User: The target is peptide methionine sulfoxide reductase B5.

Target sequence: MAASPLVVQKTEEEWRAVLSPEQFRILRQKGTEKPGTGEYDKFFEEGIFDCVGCKTPLYKSTTKFDSGCGWPAFFEGLPGAINRTPDPDGRRTEITCAACDGHLGHVFKGEGYGNPTDERHCVNSVSISFNPAKSSSII

Starting minibinder: QEEDYMDEEDYEFYEYMYDKRLKKAGGSREKLAEMLYNPLTNNSPEFEKMSKEEFVKYLSEAPKEKVIELAYKRNRP

Each binding verdict comes from assessing the interface of a predicted structure, so neither structures nor outcomes are measured.

What does P77M do to the binder?

Advisor: P77, the binder's last residue, rests against target T32, W71, C122, V123 and N124. Methionine here is predicted to destabilize the complex. The mutant has no reliable pose, which suggests that a long, flexible chain is a poor substitute for proline's compact ring at this site.

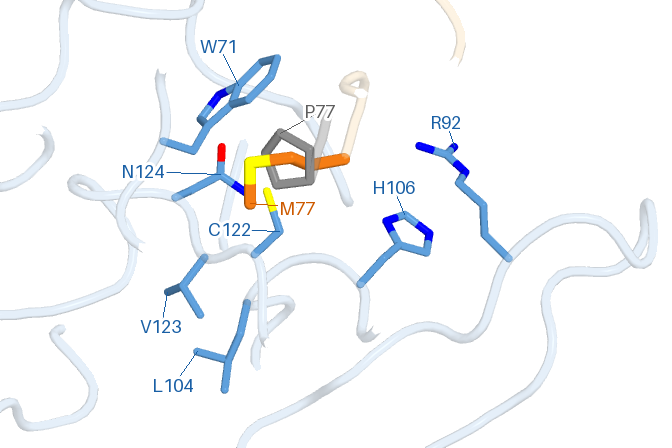
P77M near target W71, C122, V123 and N124, with the old side chain gray, the new one orange and target residues blue. Here and below, any dashes link polar atoms that lie close in one sampled model; the text counts only contacts that most of the models share.

User: What about F13Y?

Advisor: F13, in the binder's first helix, lies against target P35, G36 and G70. With tyrosine, predicted affinity is much higher, and this mutant becomes the best design so far. Y13 covers the same loop residues. Elsewhere, binder N38 gains a hydrogen bond to the backbone of target K109, binder L40 meets that same lysine, and binder R74 forms a backbone hydrogen bond with target R120. The hydroxyl may suit the exposed backbone of these loops, but the local contacts do not explain so large a gain.

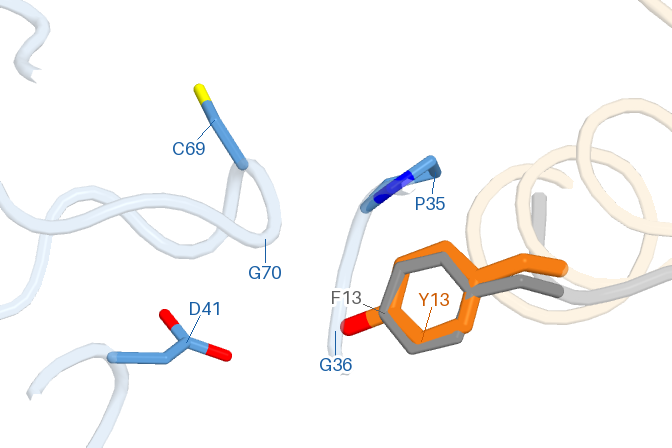
F13Y beside target P35, G36, D41, C69 and G70.

User: Keeping Y13, what happens with E48A/N75F?

Advisor: Binder E48 is a loop residue with no persistent target contact, while N75, in the fourth helix, touches target C69 and makes a backbone hydrogen bond with target R120. The pair is predicted to bind more weakly. A48 remains uninvolved and F75 keeps both contacts. The binder loses the interactions that arrived with Y13, while its N42 bonds to the backbone of target K109 and G110, and its R74 leans on target F108. This mutant alone cannot assign the loss to either mutation.

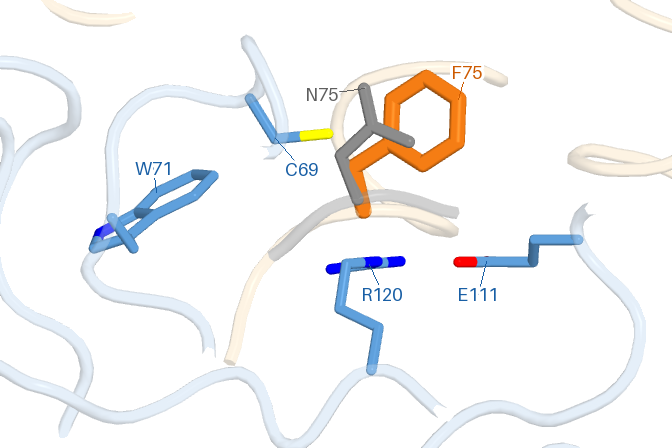
N75F with target C69, W71, E111 and R120.

User: And M17Y/P77T?

Advisor: M17, in the binder's first helix, touches target G68 in the starting design, and P77 sits against the target patch around W71 and V123. The modelled interface deteriorates sharply, and the binder cannot be placed with confidence. Losing the proline ring is a plausible cause, though the bulkier residue at 17 may contribute.

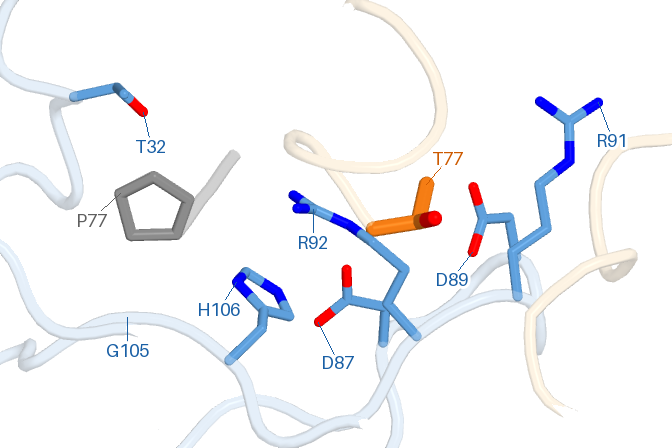
P77T, laid onto the earlier design's pose, near target T32, R91, R92 and H106.

User: How does Y72L/P77V fare?

Advisor: Y72, in the binder's fourth helix, contacts target P35 and W71, and binder P77 also meets that tryptophan. Predicted affinity is far lower, with no dependable pose. Both replacements are hydrophobic, so ring shape may matter more than greasiness around target W71, but their effects cannot be separated.

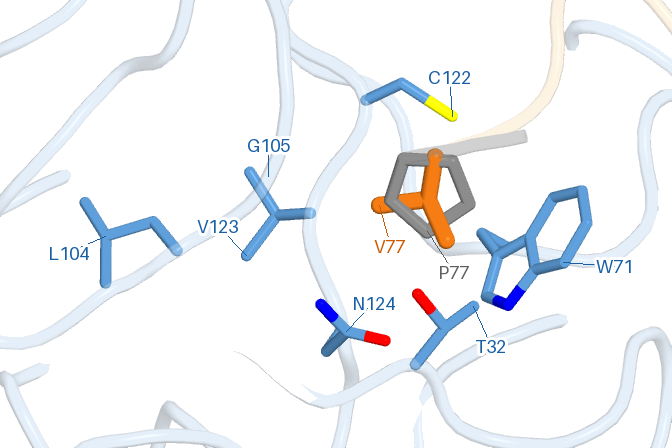
P77V among target T32, W71, C122, V123 and N124.

User: What does N75F do by itself?

Advisor: Binder N75 touches target C69 and has its backbone bond to target R120. The single mutation is predicted to destabilize the complex. F75 preserves those contacts and binder N42 engages target G110, but binder N38 and L40 let go of target K109, and binder R76 stops packing against target R92. The large ring seems to be accommodated at the expense of other contacts.

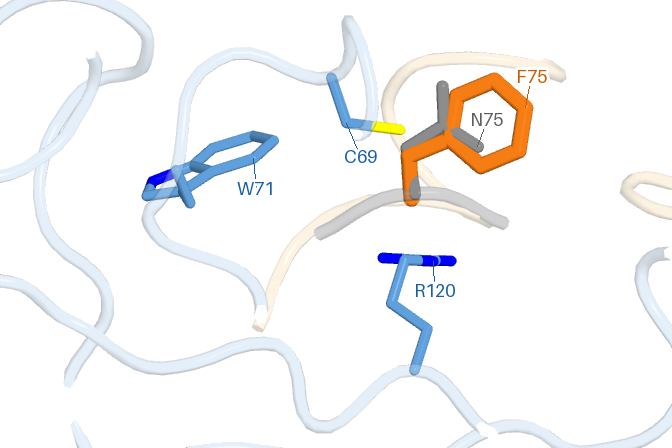
N75F next to target C69, W71 and R120.

User: What about N38D?

Advisor: N38, in the binder's second helix, hydrogen-bonds to the backbone of target K109. The mutant is predicted to bind more weakly than the best design so far. D38 loses that bond and lies close to target E111. Aspartate lacks the amide's hydrogen-bond donor and brings a negative charge near another, either of which could account for the loss.

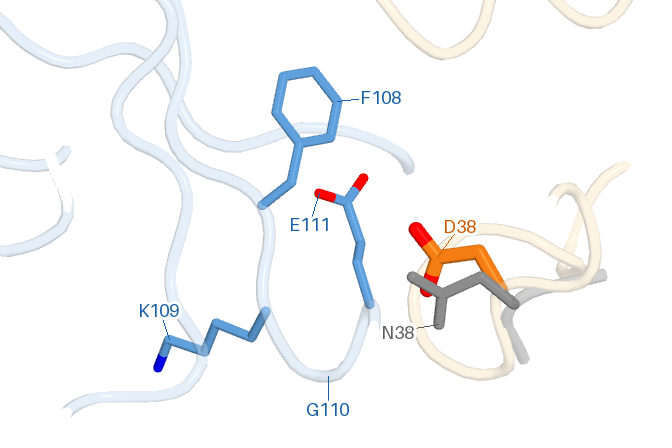
N38D alongside target F108, K109, G110 and E111.

User: And R74Y?

Advisor: R74, in the binder's fourth helix, makes a backbone hydrogen bond with target R120. Tyrosine lowers the predicted affinity. The pose shifts, with Y74 packing against and hydrogen-bonding to target R91 and forming a backbone bond with target R92. Binder F47 and E48 also engage target R91, but binder Y14, R21 and L40 lose their links to target C69, G68 and K109, respectively. The new arrangement apparently does not repay what it gives up.

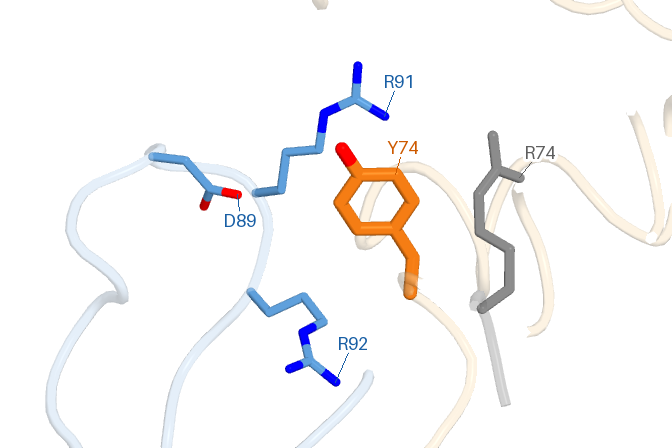
R74Y with target D89, R91 and R92.

User: What happens with Y14R?

Advisor: Y14, in the binder's first helix, lies against target P35 and W71 and hydrogen-bonds to the backbone of target C69. Arginine is predicted to destabilize the complex severely, and no trustworthy pose emerges. It can donate hydrogen bonds, but probably cannot replace an aromatic face set against proline and tryptophan.

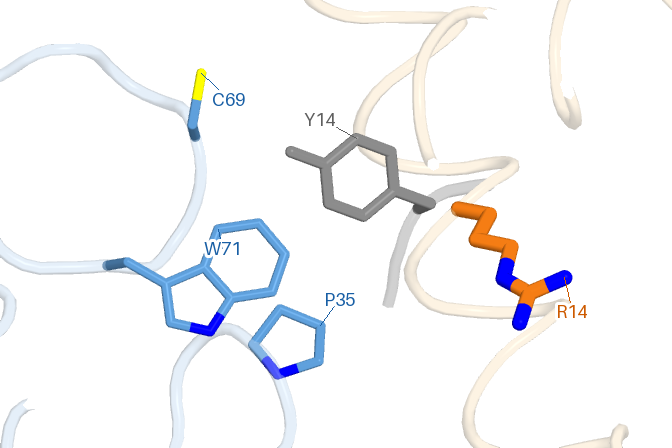
Y14R near target P35, C69 and W71.

User: How about R76L?

Advisor: R76, in the binder's tail, hydrogen-bonds to target T32 and lies along target W71 and R92, making a backbone bond with the latter despite their like charges. Predicted binding is much weaker with leucine, and the binder's placement becomes uncertain. Leucine removes the repulsion, but likely lacks the reach and polar tip needed to cover the tryptophan while bonding to the threonine.

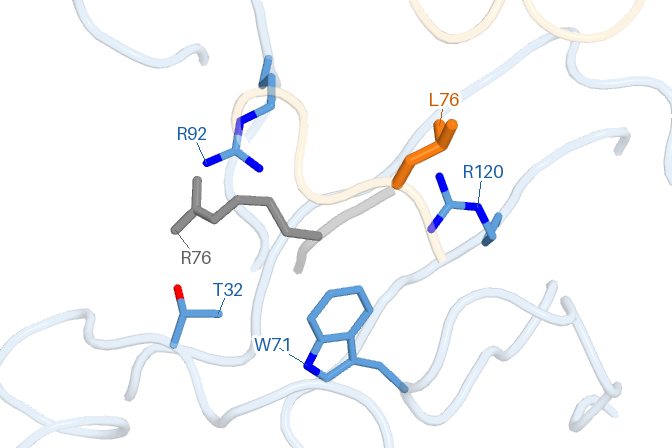
R76L, laid onto the earlier design's pose, with target T32, W71, R92 and R120.

User: And R76H at the same position?

Advisor: Binder R76 again starts with its contacts to target T32, W71 and R92. The modelled interface deteriorates greatly. H76 retains the packing and the backbone bond, but loses the hydrogen bond to target T32. That points to arginine's long reach to the threonine as an important part of its contribution.

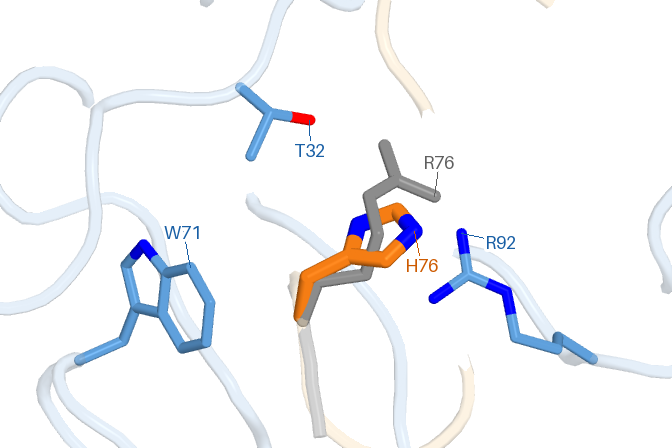
R76H beside target T32, W71 and R92.

User: What does N38D/R74N do?

Advisor: Binder N38 bonds to the backbone of target K109, and binder R74 has a backbone bond with target R120. Together the mutations are predicted to stabilize the complex, making this the best design so far. D38 only grazes target G110, and N74 keeps the backbone bond. Binder L40 leaves target K109, while binder P39, N42 and N43 gain contacts with target E111, G110 and F108, respectively.

Since N38D alone lowers predicted affinity, R74N makes the difference in this background, perhaps because a smaller, neutral side chain lets the second helix settle differently. Its effect without D38 is unknown.

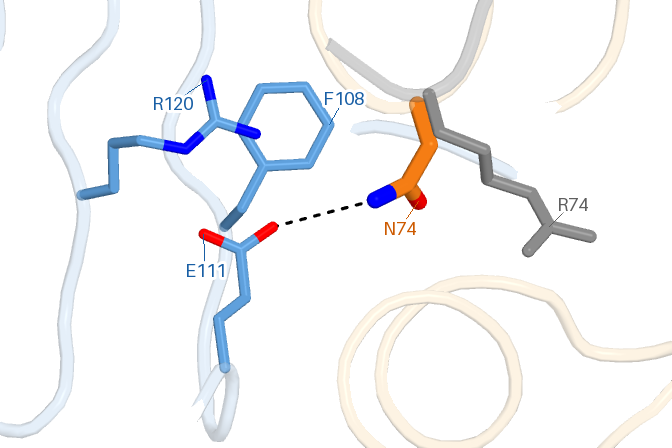
R74N near target F108, E111 and R120.

User: With Y13, D38 and N74 carried forward, how does N75F fare?

Advisor: Binder N75 still touches target C69 and shares a backbone bond with target R120. Predicted affinity is lower in this background too. F75 makes the same contacts, so they do not explain the drop.

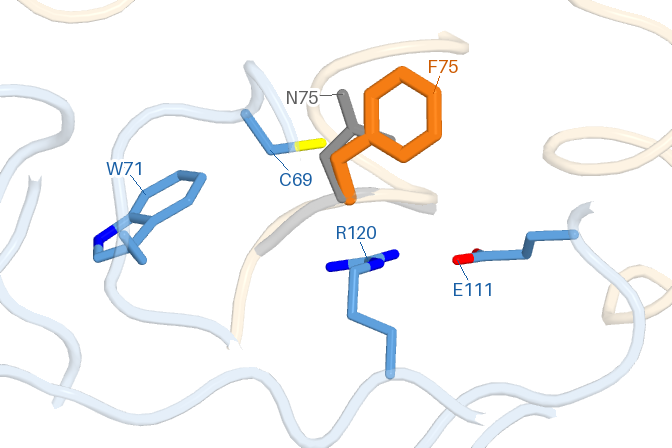
N75F shown with target C69, W71, E111 and R120.

User: What about D10E?

Advisor: D10, in the binder's first helix, forms a salt bridge with target K34. The mutant is predicted to bind more weakly. E10 rests against target K34 and P35 without the bridge, and packing is lost between binder E9 and target K34 and between binder R76 and target R92. The charge is unchanged, so the extra length probably fits poorly.

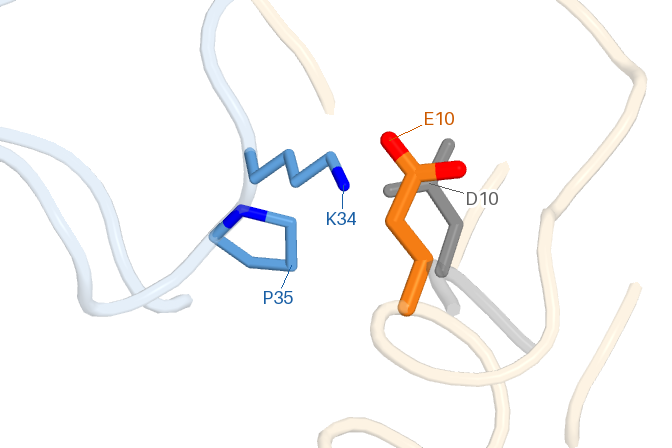
D10E beside target K34 and P35.

User: And N75Y/R76N?

Advisor: Binder N75 contacts target C69 and R120, while binder R76 engages target T32, W71 and R92. This pair is predicted to destabilize the complex greatly, leaving no reliable pose. An aromatic ring at 75 and a shorter residue at 76 each resemble earlier unfavorable mutations, so both may contribute.

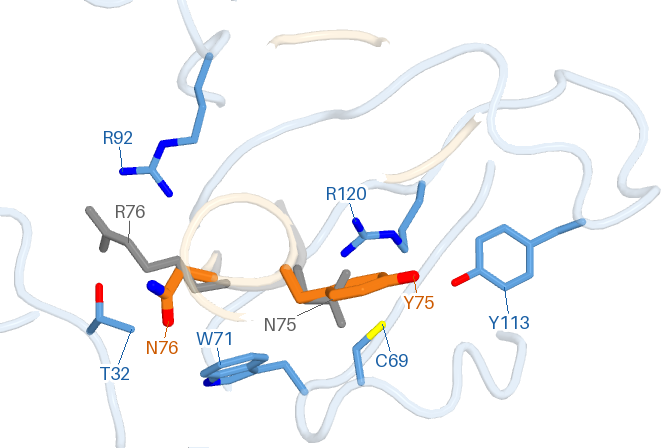
N75Y/R76N among target T32, C69, W71, R92 and R120.

User: What happens with Y13F/N75D?

Advisor: Binder Y13 now lies on target P35 and G36, and binder N75 meets target C69 and R120. Predicted affinity falls steeply. Both new residues keep those contacts, and F13 adds target G70. Binder Y14 and M17 gain packing against target C69 and G68, but binder K20 approaches the like-charged target K42, and binder R76 loses packing against target R92. Undoing the favorable F13Y probably matters, although the share due to N75D is unknown.

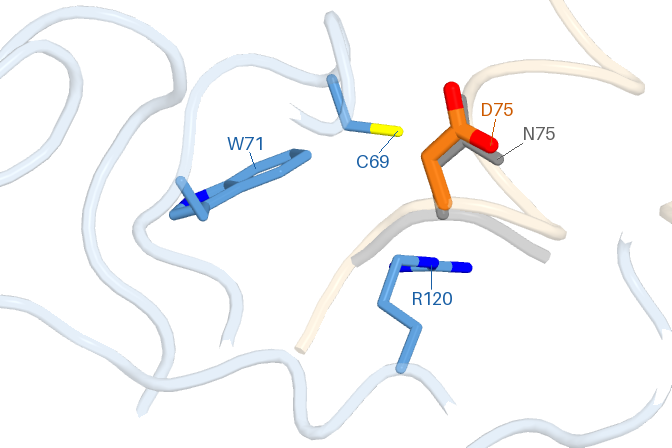
N75D with target C69, W71 and R120.

User: How about N75L/P77Y?

Advisor: Binder N75 sits by target C69 and R120, and binder P77 nestles against target T32, W71 and C122 through N124. The modelled interface deteriorates badly, with no convincing placement of the binder. Tyrosine may be too large for the proline's site, but the leucine could also play a part.

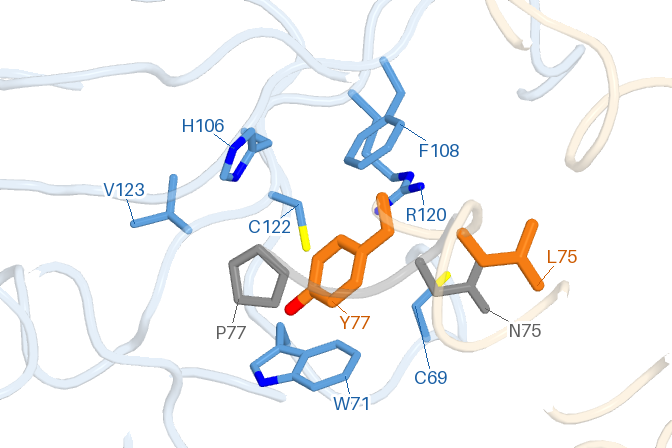
N75L/P77Y, laid onto the earlier design's pose, near target C69, W71, R120, C122 and V123.

User: What does D10N do?

Advisor: Binder D10 is salt-bridged to target K34. Predicted affinity is essentially unchanged, and the best design so far keeps D10. N10 gives up the bridge and touches target P35. Taken with D10E, this suggests that a short side chain matters more here than charge, perhaps because binder D7 and E9 can also pair with that lysine.

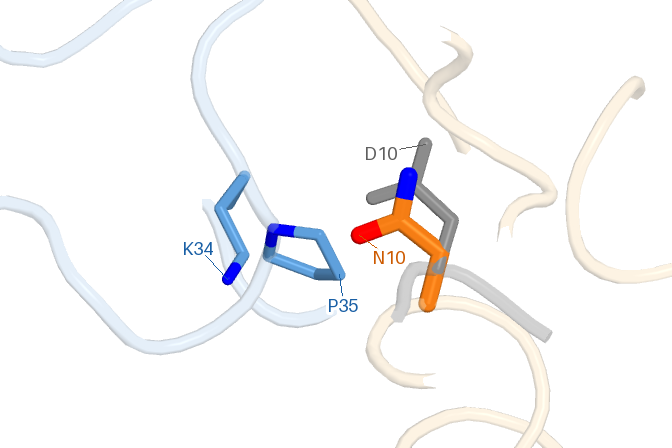
D10N next to target K34 and P35.

User: And K73E/R76Y?

Advisor: K73, in the binder's fourth helix, lies against target R91 despite their shared positive charge, and binder R76 contacts target T32, W71 and R92. The mutant is predicted to bind far more weakly, and its pose is unresolved. Glutamate might be expected to suit a neighboring arginine, but any benefit could be hidden by the loss of binder R76, which is costly in the single mutants.

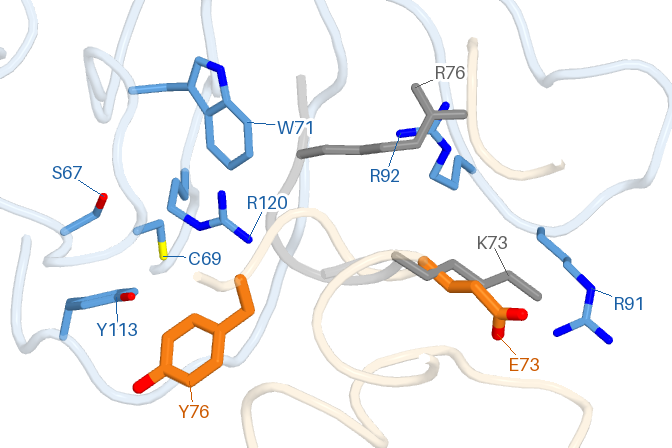
K73E/R76Y, laid onto the earlier design's pose, with target C69, W71, R91, R92 and R120.

User: Which design is best overall?

Advisor: It is F13Y/N38D/R74N, which has a confidently modelled interface and is predicted to bind much more tightly than the starting design.

Final sequence: QEEDYMDEEDYEYYEYMYDKRLKKAGGSREKLAEMLYDPLTNNSPEFEKMSKEEFVKYLSEAPKEKVIELAYKNNRP

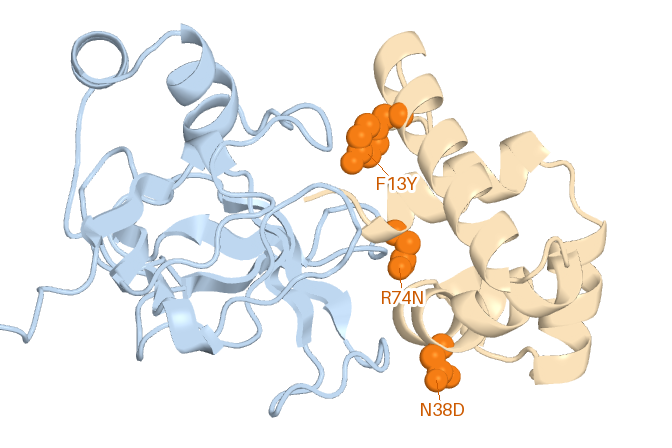
The whole final complex, with the target pale blue, the binder pale orange and the side chains of F13Y/N38D/R74N as orange spheres.

User: What does this target want from a binder?

Advisor: The predictions favor a binder that surrounds target W71 and covers the loop at target P35. In the binder's tail, that means arginine at 76, long enough to reach target T32, and a compact proline at 77 against target C122, V123 and N124. In its first helix, they favor tyrosine over phenylalanine at 13, and tyrosine at 14 for aromatic packing plus a hydrogen bond to the target backbone. Binder Y72 also meets target W71, though its own contribution is not isolated.

Around this core, short polar side chains are preferred on the binder: aspartate or asparagine at 10, asparagine at 75, and asparagine at 74 in combination with D38. In the final model, binder D7, E9 and D10 pair with target K34, binder E46 pairs with target R91, and the second helix lies along target F108 through E111.

The predictions argue against replacing binder R76 or P77, putting arginine at 14, placing aromatic rings at 74 or 75, lengthening D10 to glutamate, or introducing D38 on its own.